Biochemist: The target is hemerythrin from Pseudomonadota: MSDSQSSAIPEIDIRNLVPVQRHAKIFEMVGSLKPGGAFVFINDHDPKPLHYQLEAEHPKQFSWTYLESGPHAWKIRIGKPAQ

The starting minibinder is: NNKSERRERILKKYEKRIRKKLEERLGGIVSPETIQDMFDLLAFRVREKIEEGDDEDLEKKLERFVDATIKIYLKNQ

Predicted complex (target, then binder):
């Protein structure tokens, strides 16, 4: 298979951002998701409150998948189902 | 300006409410560090909602938002 290219799923590392910037970036990316779209972020701890907040504001609208669960990095994929 | 002062007053009011409700409902169930993370996130979302619109229904919307969010936090414990 040729390297036609990156899978096109954006990946952002937020570990060097302070908490308010992490929240702002994640909610910006969530608001920009189109049906069928996804992004991945990398955090330095399990972002459980962010998961719960997403569920509270957007019940059943997004998927949350742990791609990596520590101990050094937590990598989470947030996806929006295709219509 | 007057809008900026009103927004900050509303934000401070809801930061107090959020802190109080998190401690009452989740204190002793989750760690203080988790309480702080929950507070930081929820206060951030409240600030954004205040900045998006400051109409006469804002505080009713904020109260519903905070209560619903904390119910979800508790449900997922």
């Amino acid at each position: 298979m040729s390297d036609s290219q990156s899978s096109a799923i954006p990946e952002i590392d937020i570990r060097n951002l302070v908490p308010v910037q992490r929240h702002a970036k994640i909610f910006e990316m969530v608001g920009s998701l189109k049906p069928g779209g996804a992004f991945v972020f990398i955090n330095d701890h399990d972002p459980k409150p962010l998961h719960y907040q997403l569920e509270a504001e957007h019940p059943k609208q997004f998927s949350w998948t742990y791609l990596e669960s520590g101990p050094h990095a937590w990598k989470i994929r947030i996806g929006k189902p295709a219509q | 300006n007057n809008k900026s002062e009103r927004r900050e007053r509303i934000l401070k009011k809801y930061e107090k409410r959020i802190r109080k409700k998190l401690e009452e409902r989740l204190g002793g169930i989750v760690s203080p560090e988790t309480i702080q993370d929950m507070f930081d996130l929820l206060a951030f979302r409240v600030r954004e909602k205040i900045e998006e619109g400051d109409d006469e229904d804002l505080e009713k919307k904020l109260e519903r938002f905070v209560d619903a969010t904390i119910k979800i936090y508790l449900k997922n414990q």

Structural biologist: All structures and binding effects here are computed, not measured.

Biochemist: Would you expect glutamate 8 to arginine, serine 31 to aspartate, arginine 64 to alanine and tyrosine 73 to methionine to help this binder engage?

Structural biologist: No, they are predicted to hinder it. Only position 73 makes steady target contact. Methionine still lies against target Tyr52 but lacks the hydrogen bond to Gln53, a plausible cause.

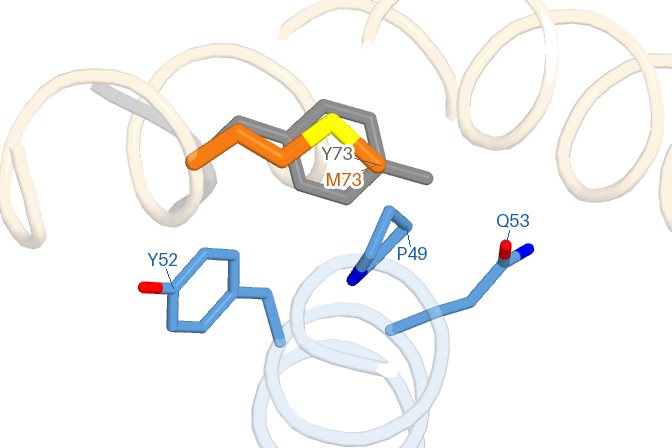
Tyrosine 73 to methionine, old side chain gray and new orange, with target Pro49, Tyr52 and Gln53 in blue. These views use one predicted model apiece and draw its polar contacts as dashes; some don't hold up in repeat predictions, and the text doesn't count them.

Biochemist: Can I order arginine 45 to histidine without losing binding?

Structural biologist: No, predicted binding drops sharply. Arginine rests against target Phe27 and Gln53 and forms a salt bridge with Glu57. Histidine, shorter and mostly neutral, probably cannot do both, and no reliable complex emerges.

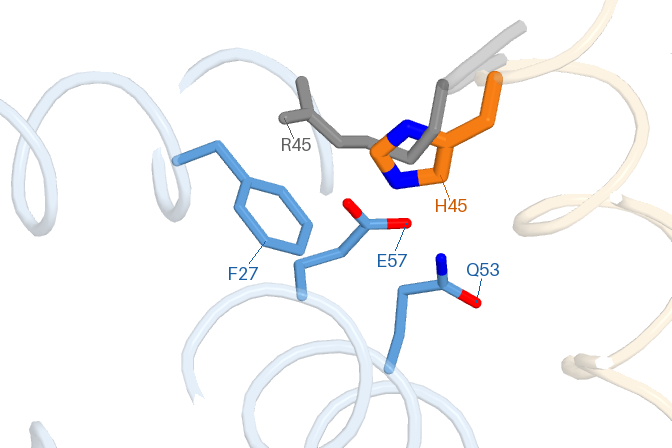
Arginine 45 to histidine, with target Phe27, Gln53 and Glu57.

Biochemist: True or false: arginine 45 to glutamate would cost some binding.

Structural biologist: True, the predicted loss is large, with no dependable docking. A negative charge replacing the salt-bridge partner would probably repel target Glu57.

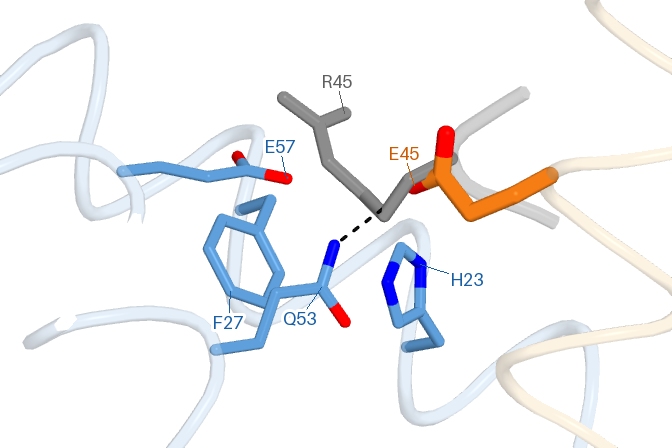
Arginine 45 to glutamate, with target His23, Phe27, Gln53 and Glu57.

Biochemist: How does combining phenylalanine 44 to tyrosine, leucine 62 to valine, tyrosine 73 to methionine and asparagine 76 to serine stack up against the baseline?

Structural biologist: Far behind in predicted binding, with its placement uncertain. In the baseline, binder Phe44 covers target Val20, His23 and Ala24, while binder Tyr73 and Asn76 hydrogen-bond to the target. Binder Leu62 makes no steady contact. No single edit can be blamed.

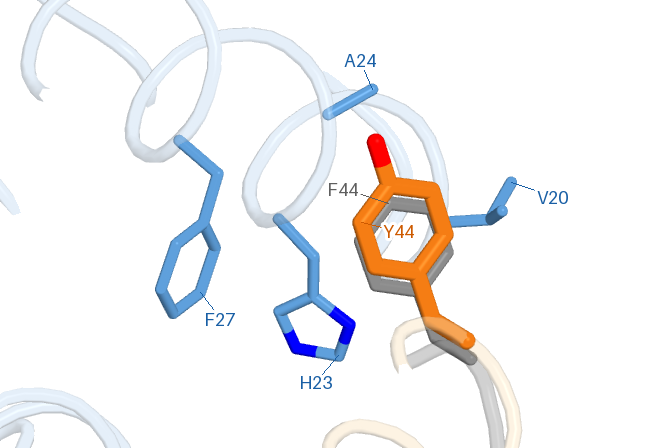
Phenylalanine 44 to tyrosine, with target Val20, His23, Ala24 and Phe27.

Biochemist: Does the arginine 45 to tyrosine variant bind less or more avidly than the baseline?

Structural biologist: Much less avidly, as modelled, and without a trustworthy structure. A ring might suit target Phe27, but it offers Glu57 no positive charge.

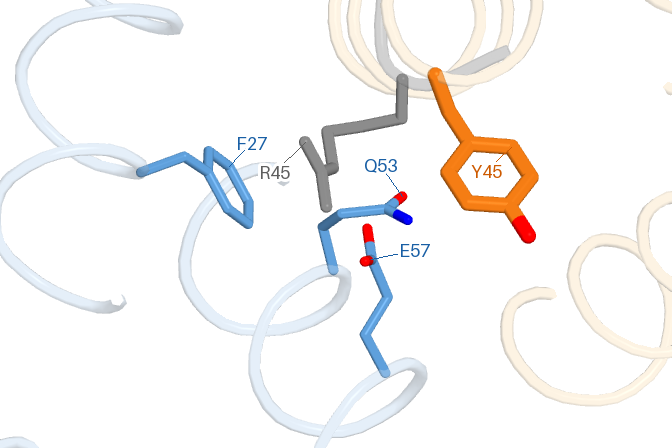
Arginine 45 to tyrosine, overlaid on the baseline's pose, with target Phe27, Gln53 and Glu57.

Biochemist: Rate phenylalanine 44 to leucine for binding.

Structural biologist: Very harmful, by prediction, leaving no convincing complex. Leucine is hydrophobic too, so the patch at target Val20, His23 and Ala24 may need phenylalanine's broad, flat ring.

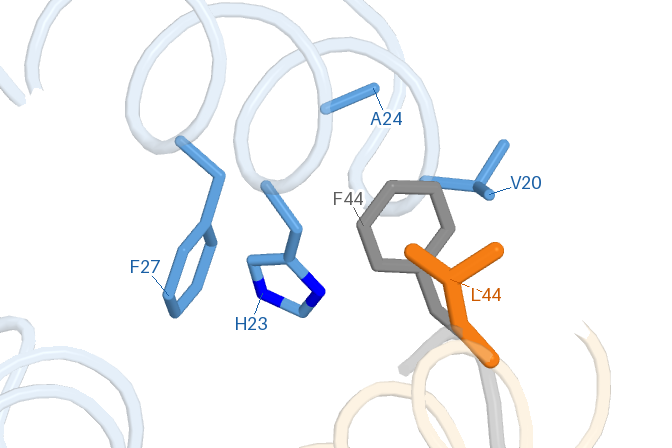
Phenylalanine 44 to leucine, with target Val20, His23, Ala24 and Phe27.

Biochemist: Would you expect isoleucine 35 to leucine plus leucine 62 to isoleucine to help?

Structural biologist: Yes, predicted binding improves, and both enter the baseline. Neither position steadily touches the target before or after, so contacts don't explain the gain.

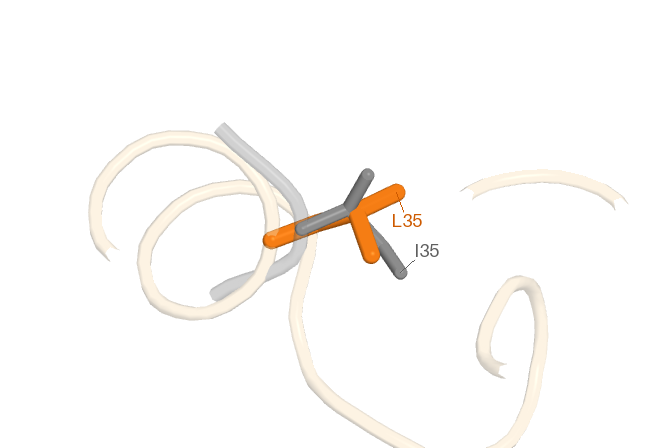
Isoleucine 35 to leucine, with no target residue near enough to draw.

Biochemist: Can I order threonine 69 to serine without sacrificing binding?

Structural biologist: Yes, binding is expected to improve, and serine stays. Threonine, on the binder's third helix, only grazes target Gln53 and Ala56, whereas serine hydrogen-bonds to Gln53. Dropping the methyl may let the hydroxyl orient better. Binder Ile72 also gains contact with target Glu55.

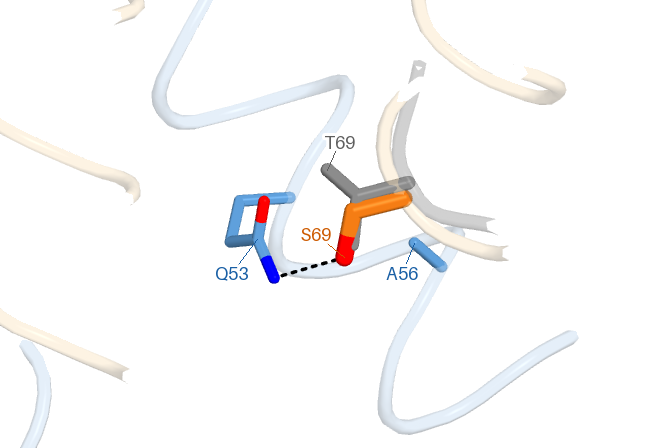
Threonine 69 to serine, with target Gln53 and Ala56.

Biochemist: True or false: phenylalanine 44 to methionine with glutamine 77 to phenylalanine would cost binding.

Structural biologist: True, predicted binding falls. Methionine keeps target His23 but loses Val20 and Ala24. The new terminal phenylalanine meets target Lys48, Pro49 and Tyr52, where glutamine only brushes Tyr52, but that apparently cannot compensate. Binder Asn76 also loses its hydrogen bond to target Glu55.

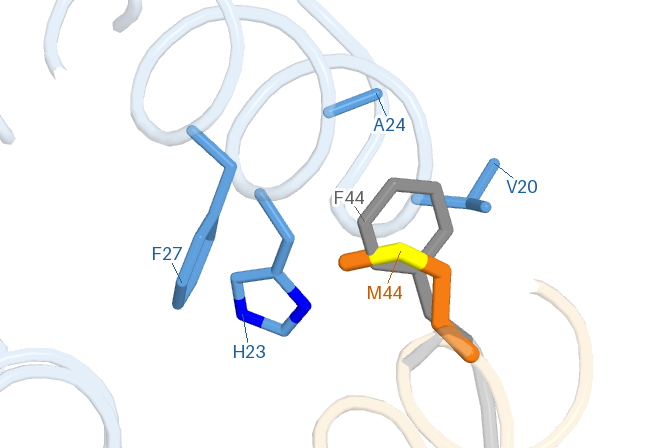
Phenylalanine 44 to methionine, with target Val20, His23, Ala24 and Phe27.

Biochemist: How do methionine 38 to leucine, arginine 45 to methionine, serine 69 to asparagine and asparagine 76 to methionine together compare with the baseline?

Structural biologist: Far behind in computed binding, with no credible arrangement. Methionines can supply neither the salt bridge to target Glu57 nor the hydrogen bond to Glu55, though the other edits may also contribute.

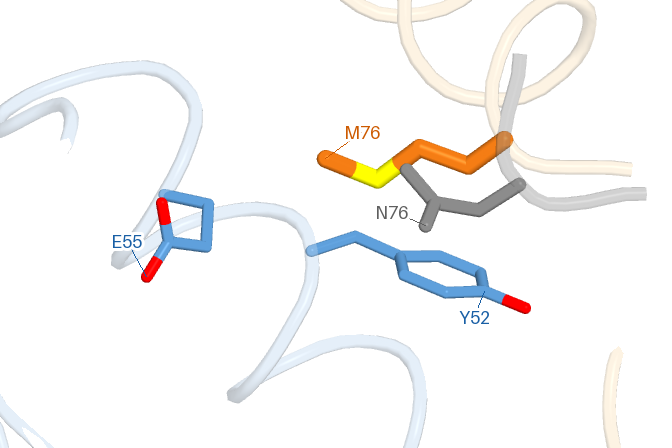
Asparagine 76 to methionine, with target Tyr52 and Glu55.

Biochemist: Is binding less or more avid with methionine 38 to glutamine, arginine 45 to alanine, serine 69 to threonine and tyrosine 73 to phenylalanine?

Structural biologist: Predicted to be much less avid, and the docking is unresolved. Alanine removes the charge facing target Glu57, while the edits at 69 and 73 replace both hydrogen-bond partners of target Gln53. Their effects cannot be separated.

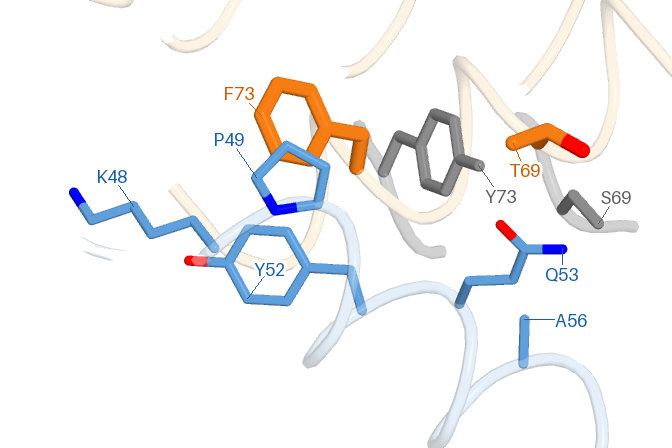
Tyrosine 73 to phenylalanine and serine 69 to threonine, with target Tyr52, Gln53 and Ala56.

Biochemist: Rate phenylalanine 65 to leucine.

Structural biologist: Very harmful to modelled binding. Leucine still touches target Glu57, but binder Tyr73 loses target Gln53 and binder Met38 loses target Tyr52. The ring may hold the helices in position for those contacts.

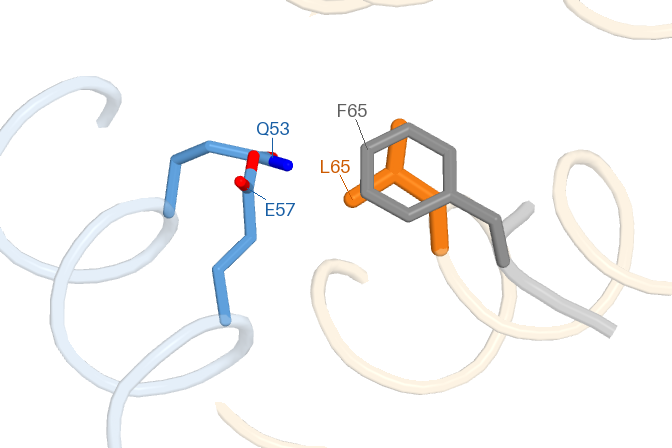
Phenylalanine 65 to leucine, with target Gln53 and Glu57.

Biochemist: Would you expect glutamate 52 to glutamine with tyrosine 73 to methionine to help?

Structural biologist: No, they are predicted to hinder engagement badly. Binder position 52 makes no steady contact either way. Methionine loses tyrosine's packing against target Tyr52 and its hydrogen bond to Gln53, and binder Arg45 slips off that glutamine too, suggesting wider loosening.

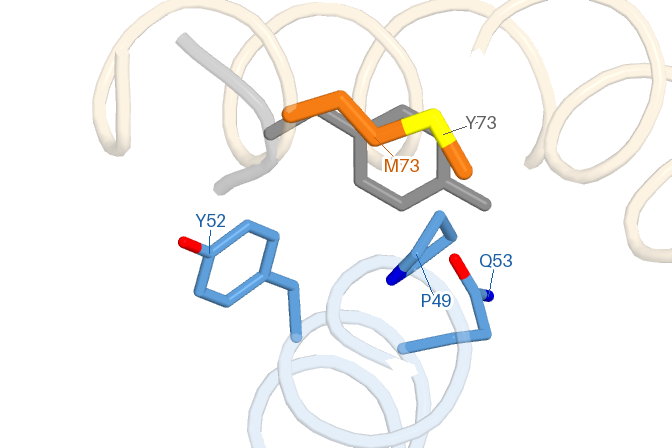
Tyrosine 73 to methionine, with target Pro49, Tyr52 and Gln53.

Biochemist: Can I order methionine 38 to alanine with tyrosine 73 to methionine and keep binding?

Structural biologist: No, predicted binding drops. Alanine reaches target Pro49 but no longer Tyr52, and binder Met73 makes only glancing contacts. A new hydrogen bond from binder Asp37 to target His45 seems insufficient to compensate.

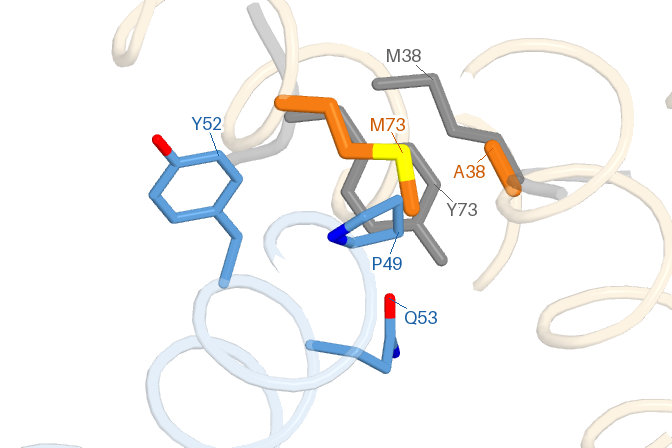
Tyrosine 73 to methionine and methionine 38 to alanine, with target Pro49, Tyr52 and Gln53.

Biochemist: True or false: leucine 41 to proline would cost binding.

Structural biologist: True, heavily, in the prediction, and no clear binding mode remains. Leucine nestles among target His23, Pro49, Leu50 and Gln53. Proline probably both empties that site and distorts the binder's second helix.

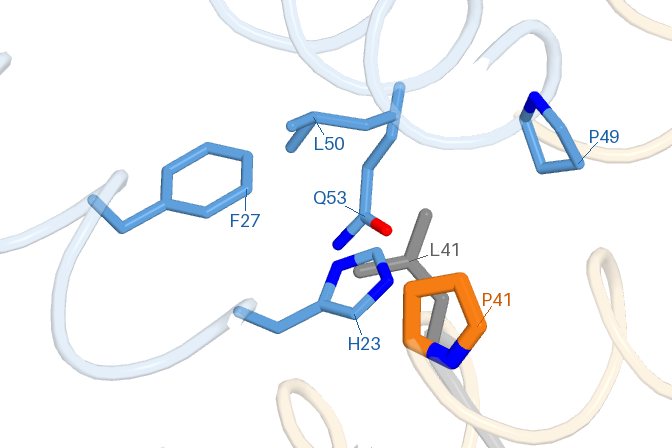
Leucine 41 to proline, with target His23, Pro49, Leu50 and Gln53.

Biochemist: How do arginine 7 to lysine, alanine 68 to lysine, isoleucine 72 to valine and leucine 74 to valine together stack up?

Structural biologist: Ahead in predicted binding, so all four join the baseline. Unlike alanine, lysine 68 reaches the target, hydrogen-bonding to the backbone of Ala56. Valine 72 preserves contact with target Tyr52, Glu55 and Ala56, while positions 7 and 74 make no steady contact. The new bond may help, but no variant isolates it.

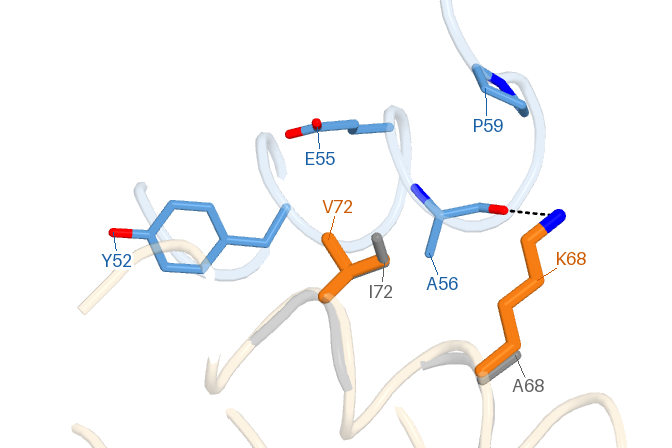
Isoleucine 72 to valine and alanine 68 to lysine, with target Tyr52, Glu55, Ala56 and Pro59.

Biochemist: Is binding less or more avid with lysine 49 to histidine, phenylalanine 65 to glycine, lysine 68 to arginine and serine 69 to glutamine?

Structural biologist: Far less avid, as computed. Glycine loses the packing against target Glu57 and may weaken the third helix. Arginine misses target Ala56, and neither glutamine 69 nor binder Tyr73 hydrogen-bonds to target Gln53. Any of these could matter.

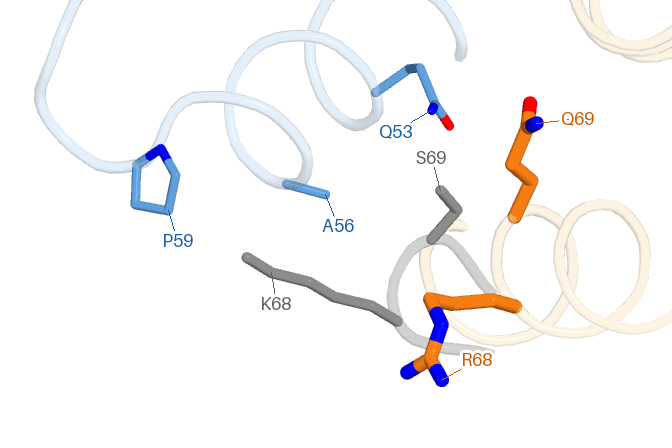
Serine 69 to glutamine and lysine 68 to arginine, with target Gln53, Ala56 and Pro59.

Biochemist: Rate asparagine 76 to threonine.

Structural biologist: Harmful to predicted binding. Threonine still leans on target Tyr52 but loses the backbone hydrogen bond with it and the bond to Glu55. Asparagine's longer amide probably spans the gap better.

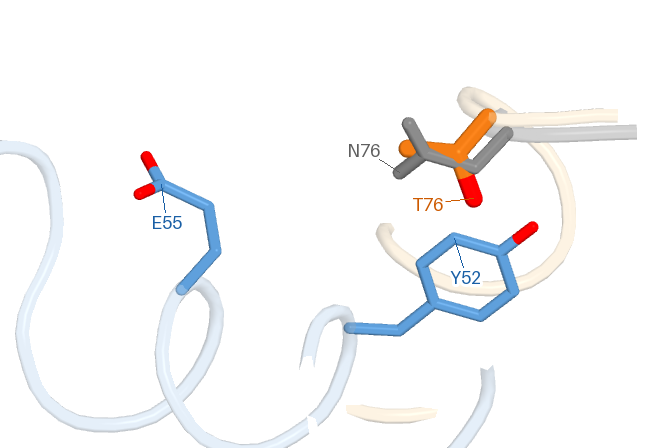
Asparagine 76 to threonine, with target Tyr52 and Glu55.

Biochemist: Which design is best overall?

Structural biologist: The one carrying Lys7, Leu35, Ile62, Lys68, Ser69, Val72 and Val74. It has a confidently modelled interface and is predicted to bind far better than the start: NNKSERKERILKKYEKRIRKKLEERLGGIVSPETLQDMFDLLAFRVREKIEEGDDEDLEKKIERFVDKSIKVYVKNQ

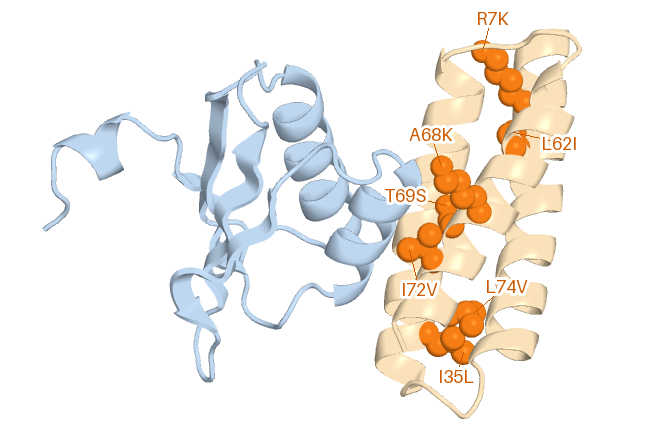
The final complex, target pale blue and binder pale orange, with side chains that differ from the start as orange spheres.

Biochemist: What does this target want from a binder?

Structural biologist: On the binder's second helix, the predictions favor hydrophobic Met38 and Leu41 around target Pro49, phenylalanine at 44 against target His23 and Ala24, and arginine at 45 pairing with target Glu57.

On the third, they favor an aromatic ring at 65, a branched hydrophobic residue at 72, and well-placed hydrogen bonds: Ser69 and Tyr73 to target Gln53, Asn76 to target Tyr52 and Glu55, and possibly Lys68 to the backbone of target Ala56.

They argue against replacing the binder's Arg45, swapping its interface rings for leucine or methionine, shortening Asn76, or putting proline or glycine into its contact helices.